# Shaping a minibinder for an Acinetobacter Knr4/Smi1-like protein

The target, a Knr4/Smi1-like domain-containing protein from Acinetobacter: MRLGQAIEENLEKRNQIIKRMNHVLTLDKDYIEFLEKFKNNEIIPDIIIWGYEESLKENRYLQEKYPEIAQQLWGIGCTGQGDKWFLDKKESPTVLFYDHNQGEYQSIDQFLSLNINFKDFLTMAFHYQALEQELDKNENLSKDEQEKFKQTMSTISKDLYALYPFKYF

The starting minibinder, 86 residues long: MTLKEKLFAELLKIIEDEVASGSTLYAEDIIEAAVYDVIAKYGLKEHEEKIMKYVDMAVTAVANNSYELAKKIAKELTEMILEINS

In silico complex, binder last:
């Protein structure tokens, strides 16, 4: 499945063909397409998505140190604060978040599911990027603008604004 | 540092980082990607096939825990690259 053209124009592109995509242990087709087309990308400081090789390095570490977590999740990115983003390994994968303040991984119960797939996660990320750009100009949003943003998140997924771990307003 | 010393240091670091990981899992993909970055950095696209043959040998050496052989292959690769660019 192709990502939207506007998203593709904003992401740093990959030059090399991936020979062994079977190393990537999630079924999310849009995430696999991201790895094929793009390098490490910071969309916002709270959403940094790893390219193929960085994802392999990070997931090797996860497998070595926390095999029970690695069996259920594939790491896809991080925040500038050391939190991590994941996809589960289910047939219809969803994105999960790990708050680094919880310390070492111990169980899946520590992870917050956003209940969205990778394509919706990426769409959400660009909406937050636009929000950050607007707040750089104006410092604050009106109540109507705040509600419009919450509604935009709701069109992606019902509870997405409430589930997203970082609040701007 | 000379070009030879800089190139060898870069190639050797790629090998040493994977040896230091303590795991051969994904070593082939990681080493190959790093060498492709070196190829791009030094404008070596015309010699990519030759370079990647050495990389295949180095990956095999790492996979067999033959780390001194992998380092020797990095040195030989450095010398080959400098010869073809001279």
């Amino acid at each position: 499945m192709r990502l939207g053209q506007a998203i593709e124009e904003n992401l740093e592109k990959r030059n090399q063909i991936i020979k062994r995509m079977n190393h990537v242990l999630t079924l999310d087709k849009d995430y696999i397409e991201f790895l094929e087309k793009f390098k490490n990308n910071e969309i916002i400081p709270d959403i940094i998505i790893w390219g193929y090789e960085e994802s392999l390095k990070e997931n090797r570490y996860l497998q070595e140190k926390y095999p029970e977590i690695a069996q259920q999740l594939w790491g896809i990115g991080c925040t500038g604060q050391g939190d991590k983003w994941f996809l589960d390994k289910k047939e219809s994968p969803t994105v999960l978040f790990y708050d680094h303040n919880q310390g070492e991984y111990q169980s899946i119960d520590q992870f917050l599911s956003l209940n969205i797939n990778f394509k919706d996660f990426l769409t959400m990320a660009f909406h937050y990027q636009a929000l950050e750009q607007e707040l750089d100009k104006n410092e604050n949003l009106s109540k109507d603008e705040q509600e419009k943003f919450k509604q935009t998140m709701s069109t992606i997924s019902k509870d997405l604004y409430a589930l997203y771990p970082f609040k701007y307003f | 540092m000379t070009l030879k010393e800089k190139l060898f240091a870069e190639l050797l670091k790629i090998i040493e980082d994977e040896v230091a990981s303590g795991s051969t899992l994904y070593a082939e993909d990681i080493i190959e990607a790093a060498v492709y970055d070196v190829i791009a950095k030094y404008g070596l696209k015309e010699h990519e096939e030759k370079i990647m043959k050495y990389v295949d040998m180095a990956v095999t050496a790492v996979a067999n825990n033959s780390y001194e052989l992998a380092k020797k292959i990095a040195k030989e690769l450095t010398e080959m690259i400098l010869e073809i660019n001279s």

The site on the target combines a helical stretch, including Tyr52, Glu53, Leu56, Lys57, Arg60 and Glu64, with a polar loop running from Arg14 to His23. The binder faces it with helix 1, helix 2 and the loop between them.

Every structure and every change in binding described here is a computed prediction, not a measurement. Each variant makes one or more swaps in the parent, the best binder so far.

## Opposite ends of the site and the supporting fold

Problem: What does L25Y do in the loop after the binder's first helix?

Solution: It is predicted to weaken binding. Binder Leu25 rests against target Arg60 and hydrogen-bonds to it through the backbone. Tyrosine gives no reliable model of the complex, so a poor fit of the larger ring is only an inference.

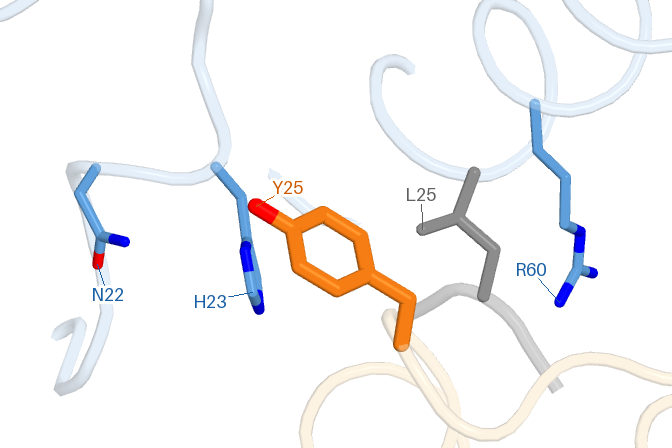
L25Y near target Asn22, His23 and Arg60, with the old side chain gray, the new one orange and target residues blue. Here and below, any dashes link polar atoms that lie close in one sampled model; the text goes by what most predictions agree on, which may be fewer bonds.

Problem: How does Y36E, in binder helix 2, fare?

Solution: Predicted affinity is about unchanged, and the parent stays. Tyrosine packs against target Gln16, and glutamate keeps that contact while adding a hydrogen bond. Binder Asp37 also bonds to Gln16, while binder Asp29 loses its packing with target Tyr52. Extra hydrogen bonds may gain little where they merely replace bonds to water.

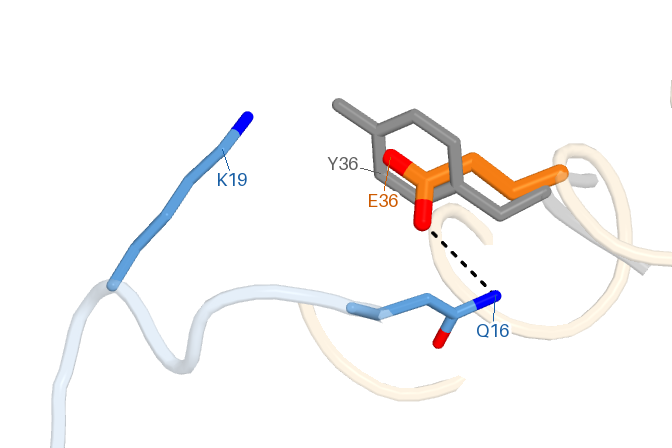
Y36E beside target Gln16 and Lys19.

Problem: What follows from I84V in binder helix 4?

Solution: Predicted affinity increases, and this variant becomes the parent. Neither isoleucine nor the smaller valine holds a contact with the target. Binder Asp29 again loses its packing with target Tyr52, but the contacts do not explain the gain.

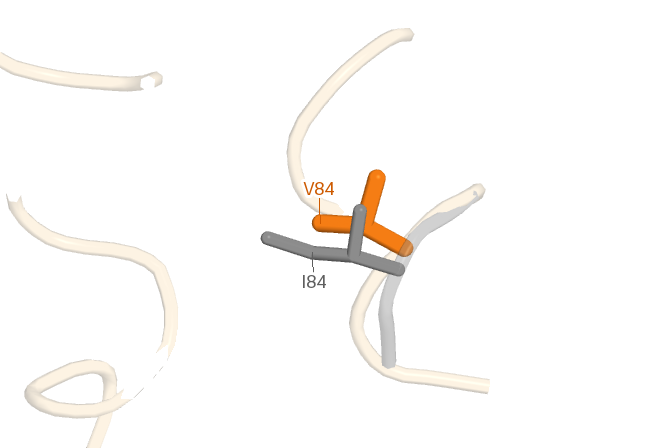
I84V, with no target residue close enough to draw.

## Around target Arg60 and behind the interface

Problem: What happens when E18H and S21P enter binder helix 1 together?

Solution: The pair is predicted to impair binding. Binder Glu18 forms a salt bridge with target Arg60, which histidine only grazes. Proline loses binder Ser21's faint contacts with target Arg60 and Glu64, and may distort the helix. Binder Leu25 and Asp29 gain packing with target Gln63 and Tyr52, respectively, without making up the difference. Either swap could be responsible.

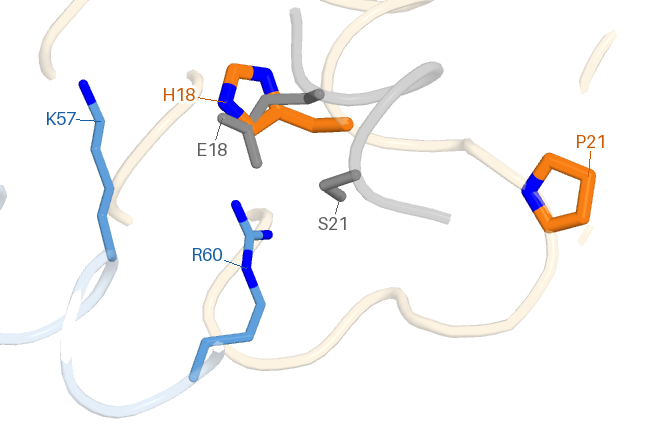
E18H and S21P with target Lys57 and Arg60.

Problem: How does the binder loop respond to Y26H?

Solution: Predicted affinity decreases sharply. Binder Tyr26 lies against target His23, Leu56 and Arg60, linking the two parts of the site. The histidine variant cannot be placed with confidence; its smaller, more polar ring may cover this surface poorly.

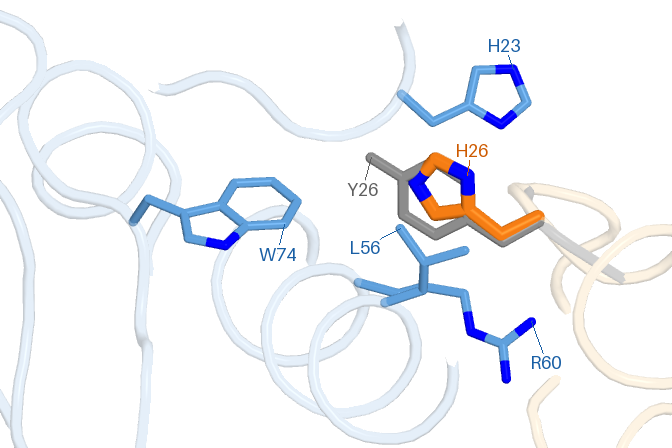
Y26H among target His23, Leu56, Arg60 and Trp74.

Problem: What does L25Y do now that the parent carries I84V?

Solution: This time it is predicted to weaken binding greatly. The parent still holds target Arg60 through the leucine's packing and backbone hydrogen bond, and tyrosine again leaves the binding mode uncertain. The repeat suggests that this spot accommodates a branched aliphatic group better than a phenol ring.

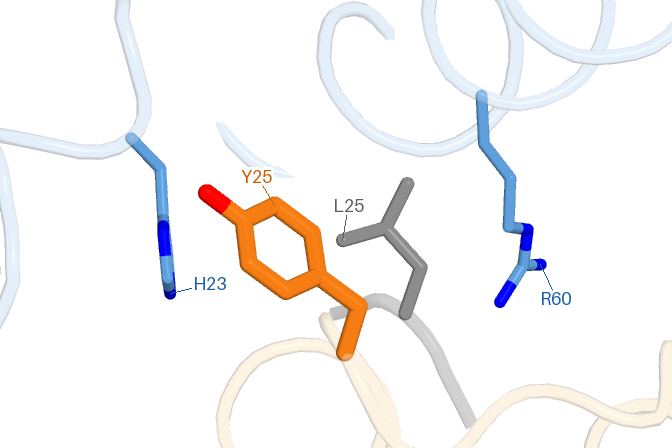
L25Y next to target His23 and Arg60.

Problem: What comes of pairing K50L and N64E in binder helix 3?

Solution: Together they are predicted to improve binding, and both are carried forward. Neither position has a lasting target contact before or after. Leucine and glutamate both suit helices, so the fold may benefit, but the contacts offer no explanation and neither swap can be credited alone.

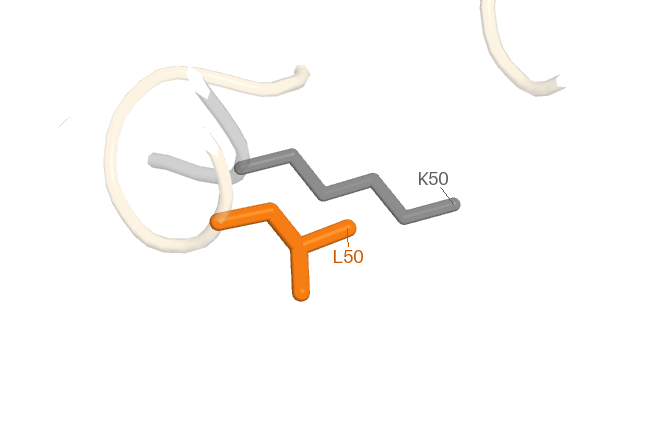
K50L, with no target residue within drawing range.

Problem: What is the effect of E18Q in binder helix 1?

Solution: A large decrease in affinity is predicted. Glutamine still hydrogen-bonds to target Arg60, but the salt bridge is gone, as is the parent's hydrogen bond from binder Asp37 to target Gln16. Because glutamine nearly matches glutamate in shape, the negative charge is probably what matters.

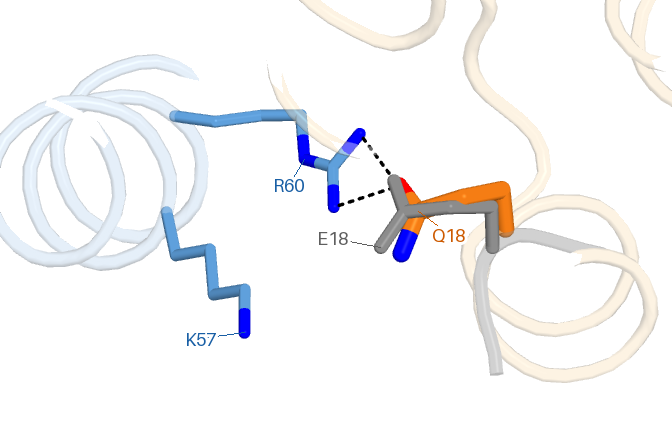
E18Q facing target Lys57 and Arg60.

Problem: How does Y26R, in the binder loop, compare with the parent?

Solution: It is predicted to impair binding severely, and no dependable arrangement of the complex emerges. Tyrosine's ring packs with target His23, Leu56 and Arg60. Arginine would remove that ring and put a positive charge beside Arg60, either of which could hurt.

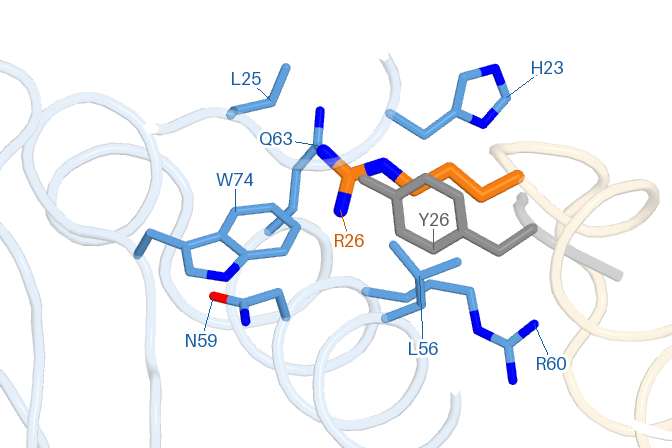
Y26R with the target's His23, Leu25, Leu56, Asn59, Arg60, Gln63 and Trp74.

Problem: And what about Y26W at the same position?

Solution: Predicted binding weakens greatly. Tryptophan retains tyrosine's partners and also reaches target Asn59 and Trp74, while binder Ile30 gains packing with target Leu56. These added contacts do not explain the loss. Taken with histidine and arginine, the result suggests a specific preference for tyrosine's shape and chemistry.

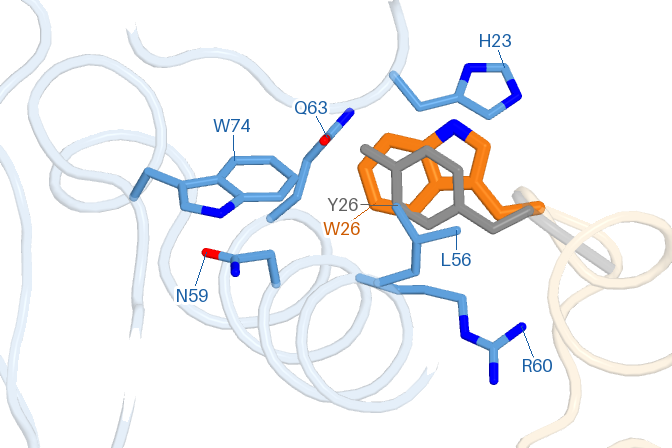
Y26W among target His23, Leu56, Asn59, Arg60, Gln63 and Trp74.

Problem: What does S23Y change in the binder loop?

Solution: Predicted affinity decreases. Serine only brushes target Arg60 and Glu64, whereas tyrosine packs against both. The contacts alone give no reason for the decline, though a small residue may better suit the loop's conformation.

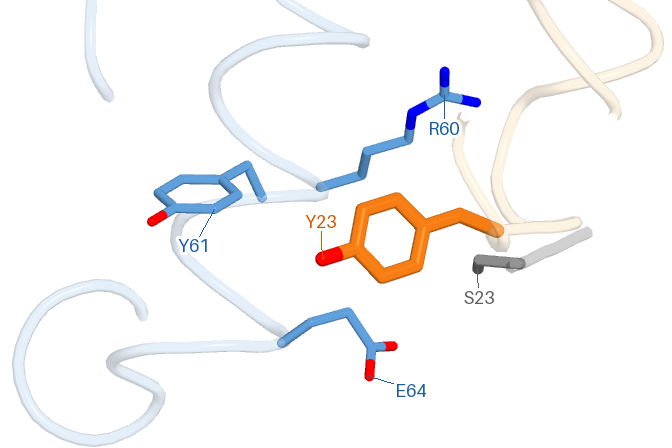
S23Y beside target Arg60, Tyr61 and Glu64.

## Binder helix 2 and the loop leading into it

Problem: How do I30Q and A33E act together in binder helix 2?

Solution: They are predicted to impair binding heavily. In the parent, binder Ile30 leans on target Lys57, while binder Ala33 packs with target Glu53 and makes a backbone hydrogen bond to target Gln16. The variant's placement is unreliable. Lost hydrophobic packing and repulsion from Glu53 are both plausible, but cannot be separated.

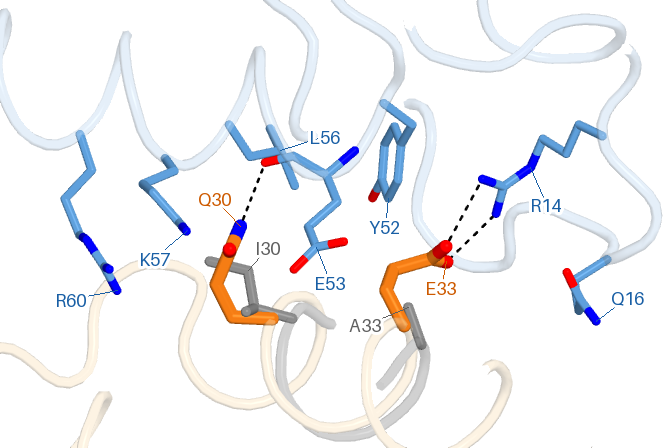
I30Q and A33E with target Arg14, Gln16, Tyr52, Glu53, Leu56, Lys57 and Arg60.

Problem: What results from L25A in the binder loop?

Solution: Predicted affinity decreases steeply. Alanine keeps neither the packing nor the backbone hydrogen bond with target Arg60, suggesting that leucine's side chain helps seat the loop. Binder Asp37 also loses its bond to target Gln16. New packing of binder Asp29 with target Tyr52, and binder Glu32 with target Lys19, does not compensate.

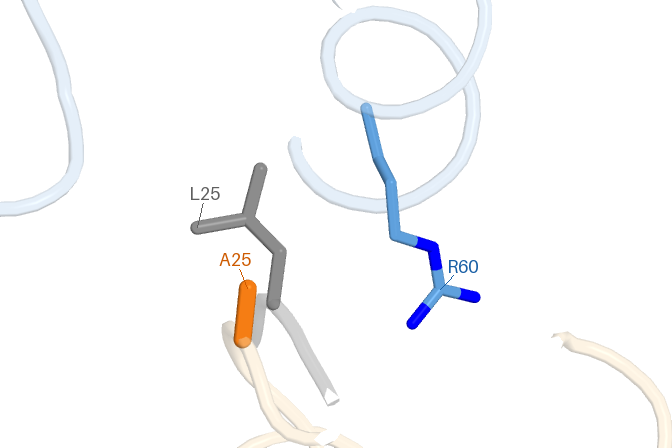
L25A opposite target Arg60.

Problem: How does A33I, in binder helix 2, turn out?

Solution: Predicted binding stays about level, so the parent is kept. Isoleucine retains the packing with target Glu53 and adds Tyr52, but loses the backbone hydrogen bond to target Gln16. Binder Ser23 settles against target Arg60, while binder Asp37 comes close to the like-charged Glu53. Gains and costs may cancel.

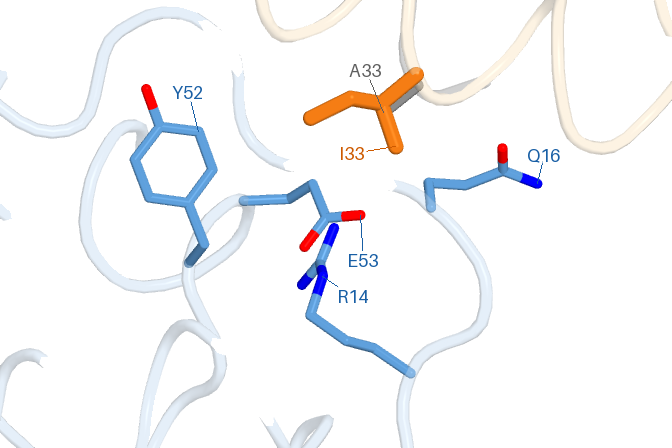
A33I near target Arg14, Gln16, Tyr52 and Glu53.

## The target loop and the charged contacts

Problem: What does A40G do further along binder helix 2?

Solution: It is predicted to strengthen binding greatly, giving a new parent. Alanine has no persistent target contact and glycine only skims target Asn15, but contacts shift elsewhere. Binder Leu25 gains packing with target Gln63 and Glu64, and binder Asp29 gains a hydrogen bond to target Asn22. Target Arg20 loses its salt bridges with binder Glu28 and Asp29, along with its packing against Asp29. Removing the methyl group may let the binder settle into a different position.

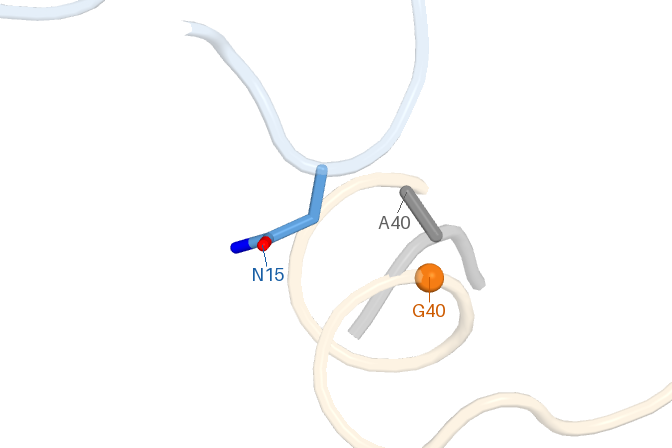
A40G near target Asn15, with the old binder laid onto the new pose.

Problem: What is the outcome of E46S, in the loop after binder helix 2?

Solution: Predicted affinity holds roughly steady, and the swap is not adopted. Glutamate hydrogen-bonds to target Gln16 and forms a salt bridge with target Lys19, and serine keeps neither. Those interactions apparently contribute little overall, perhaps because water competes for them.

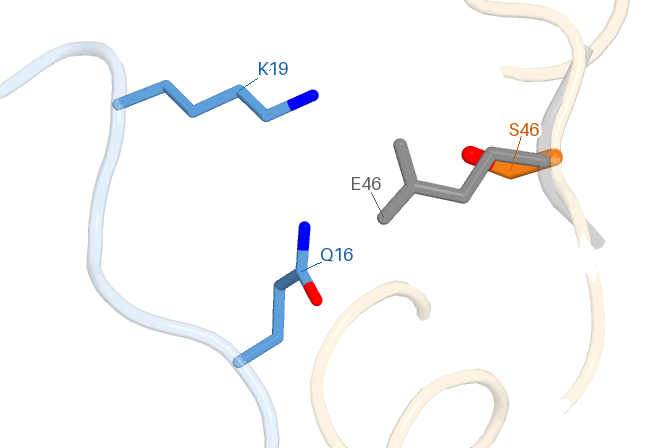
E46S with target Gln16 and Lys19.

Problem: How does this parent respond to E18A in helix 1?

Solution: The swap is predicted to weaken binding drastically, leaving no trustworthy model of the complex. Alanine cannot form glutamate's salt bridge with target Arg60. As with the glutamine and histidine variants, the outcome is consistent with a need for negative charge here.

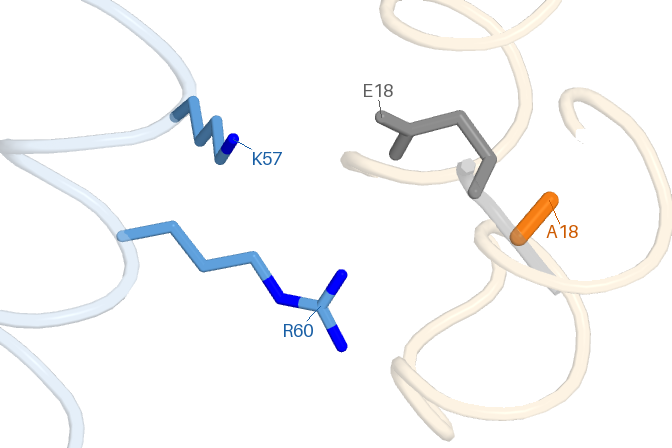
E18A near target Lys57 and Arg60.

Problem: What does D37T bring to binder helix 2?

Solution: Predicted affinity decreases by a wide margin. In this parent, binder Asp37 packs against target Asn15, hydrogen-bonds to its side chain and backbone, and forms a salt bridge with target Lys39. Neutral, branched threonine merely grazes target Gln16. Binder Leu25 loses target Gln63 and Glu64, binder Asp29 returns from target Asn22 to Arg20, and binder Glu32 pairs with target Lys19. Aspartate thus seems to secure the arrangement that arrives with A40G.

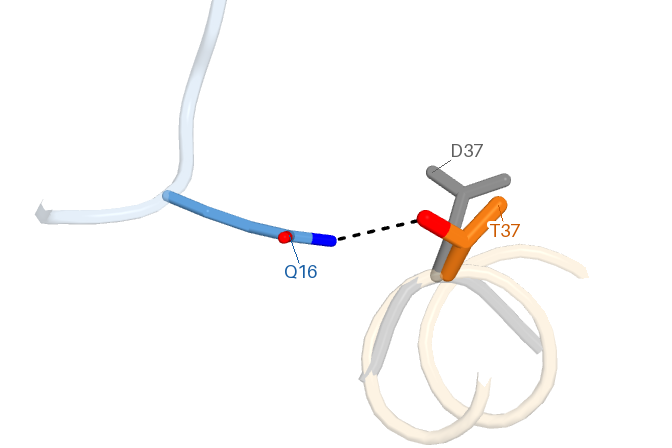
D37T near target Gln16, with the old binder superimposed on the new pose.

## The whole interface

The best design carries A40G, K50L, N64E and I84V. It is predicted to bind far more strongly than the starting binder, and its interface is modelled with confidence.

Its sequence: MTLKEKLFAELLKIIEDEVASGSTLYAEDIIEAAVYDVIGKYGLKEHEELIMKYVDMAVTAVAENSYELAKKIAKELTEMILEVNS

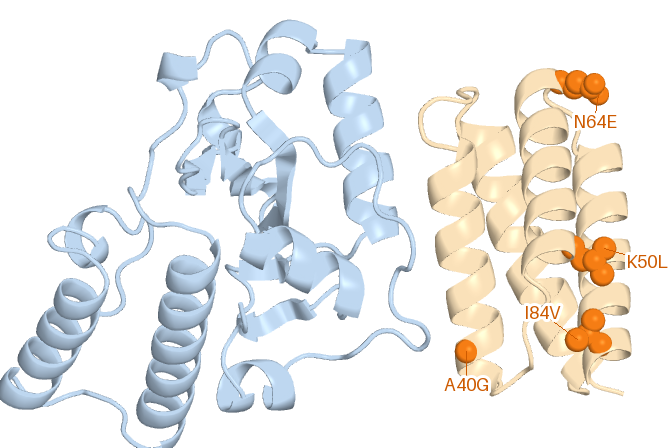
The final complex, with the target pale blue, the binder pale orange and side chains that differ from the start as orange spheres.

The predictions favor a binder that surrounds target Arg60 with a negative charge at position 18, leucine's aliphatic bulk at 25 and a tyrosine at 26 that also spans target His23 and Leu56. At the other end, they favor glycine at binder position 40, with aspartate at 37 engaging target Asn15 and Lys39. Away from the interface, binder Val84 and the Leu50 and Glu64 pair are favored for reasons the contacts do not reveal.

Binder positions 33, 36 and 46 tolerate isoleucine, glutamate and serine, respectively. The predictions argue against removing the charge at 18 or 37, shrinking Leu25, placing tyrosine at 23 or 25, replacing Tyr26, or combining glutamine at 30 with glutamate at 33. Near target Arg60, they favor keeping the fit and charge of the existing side chains over adding contacts with larger rings.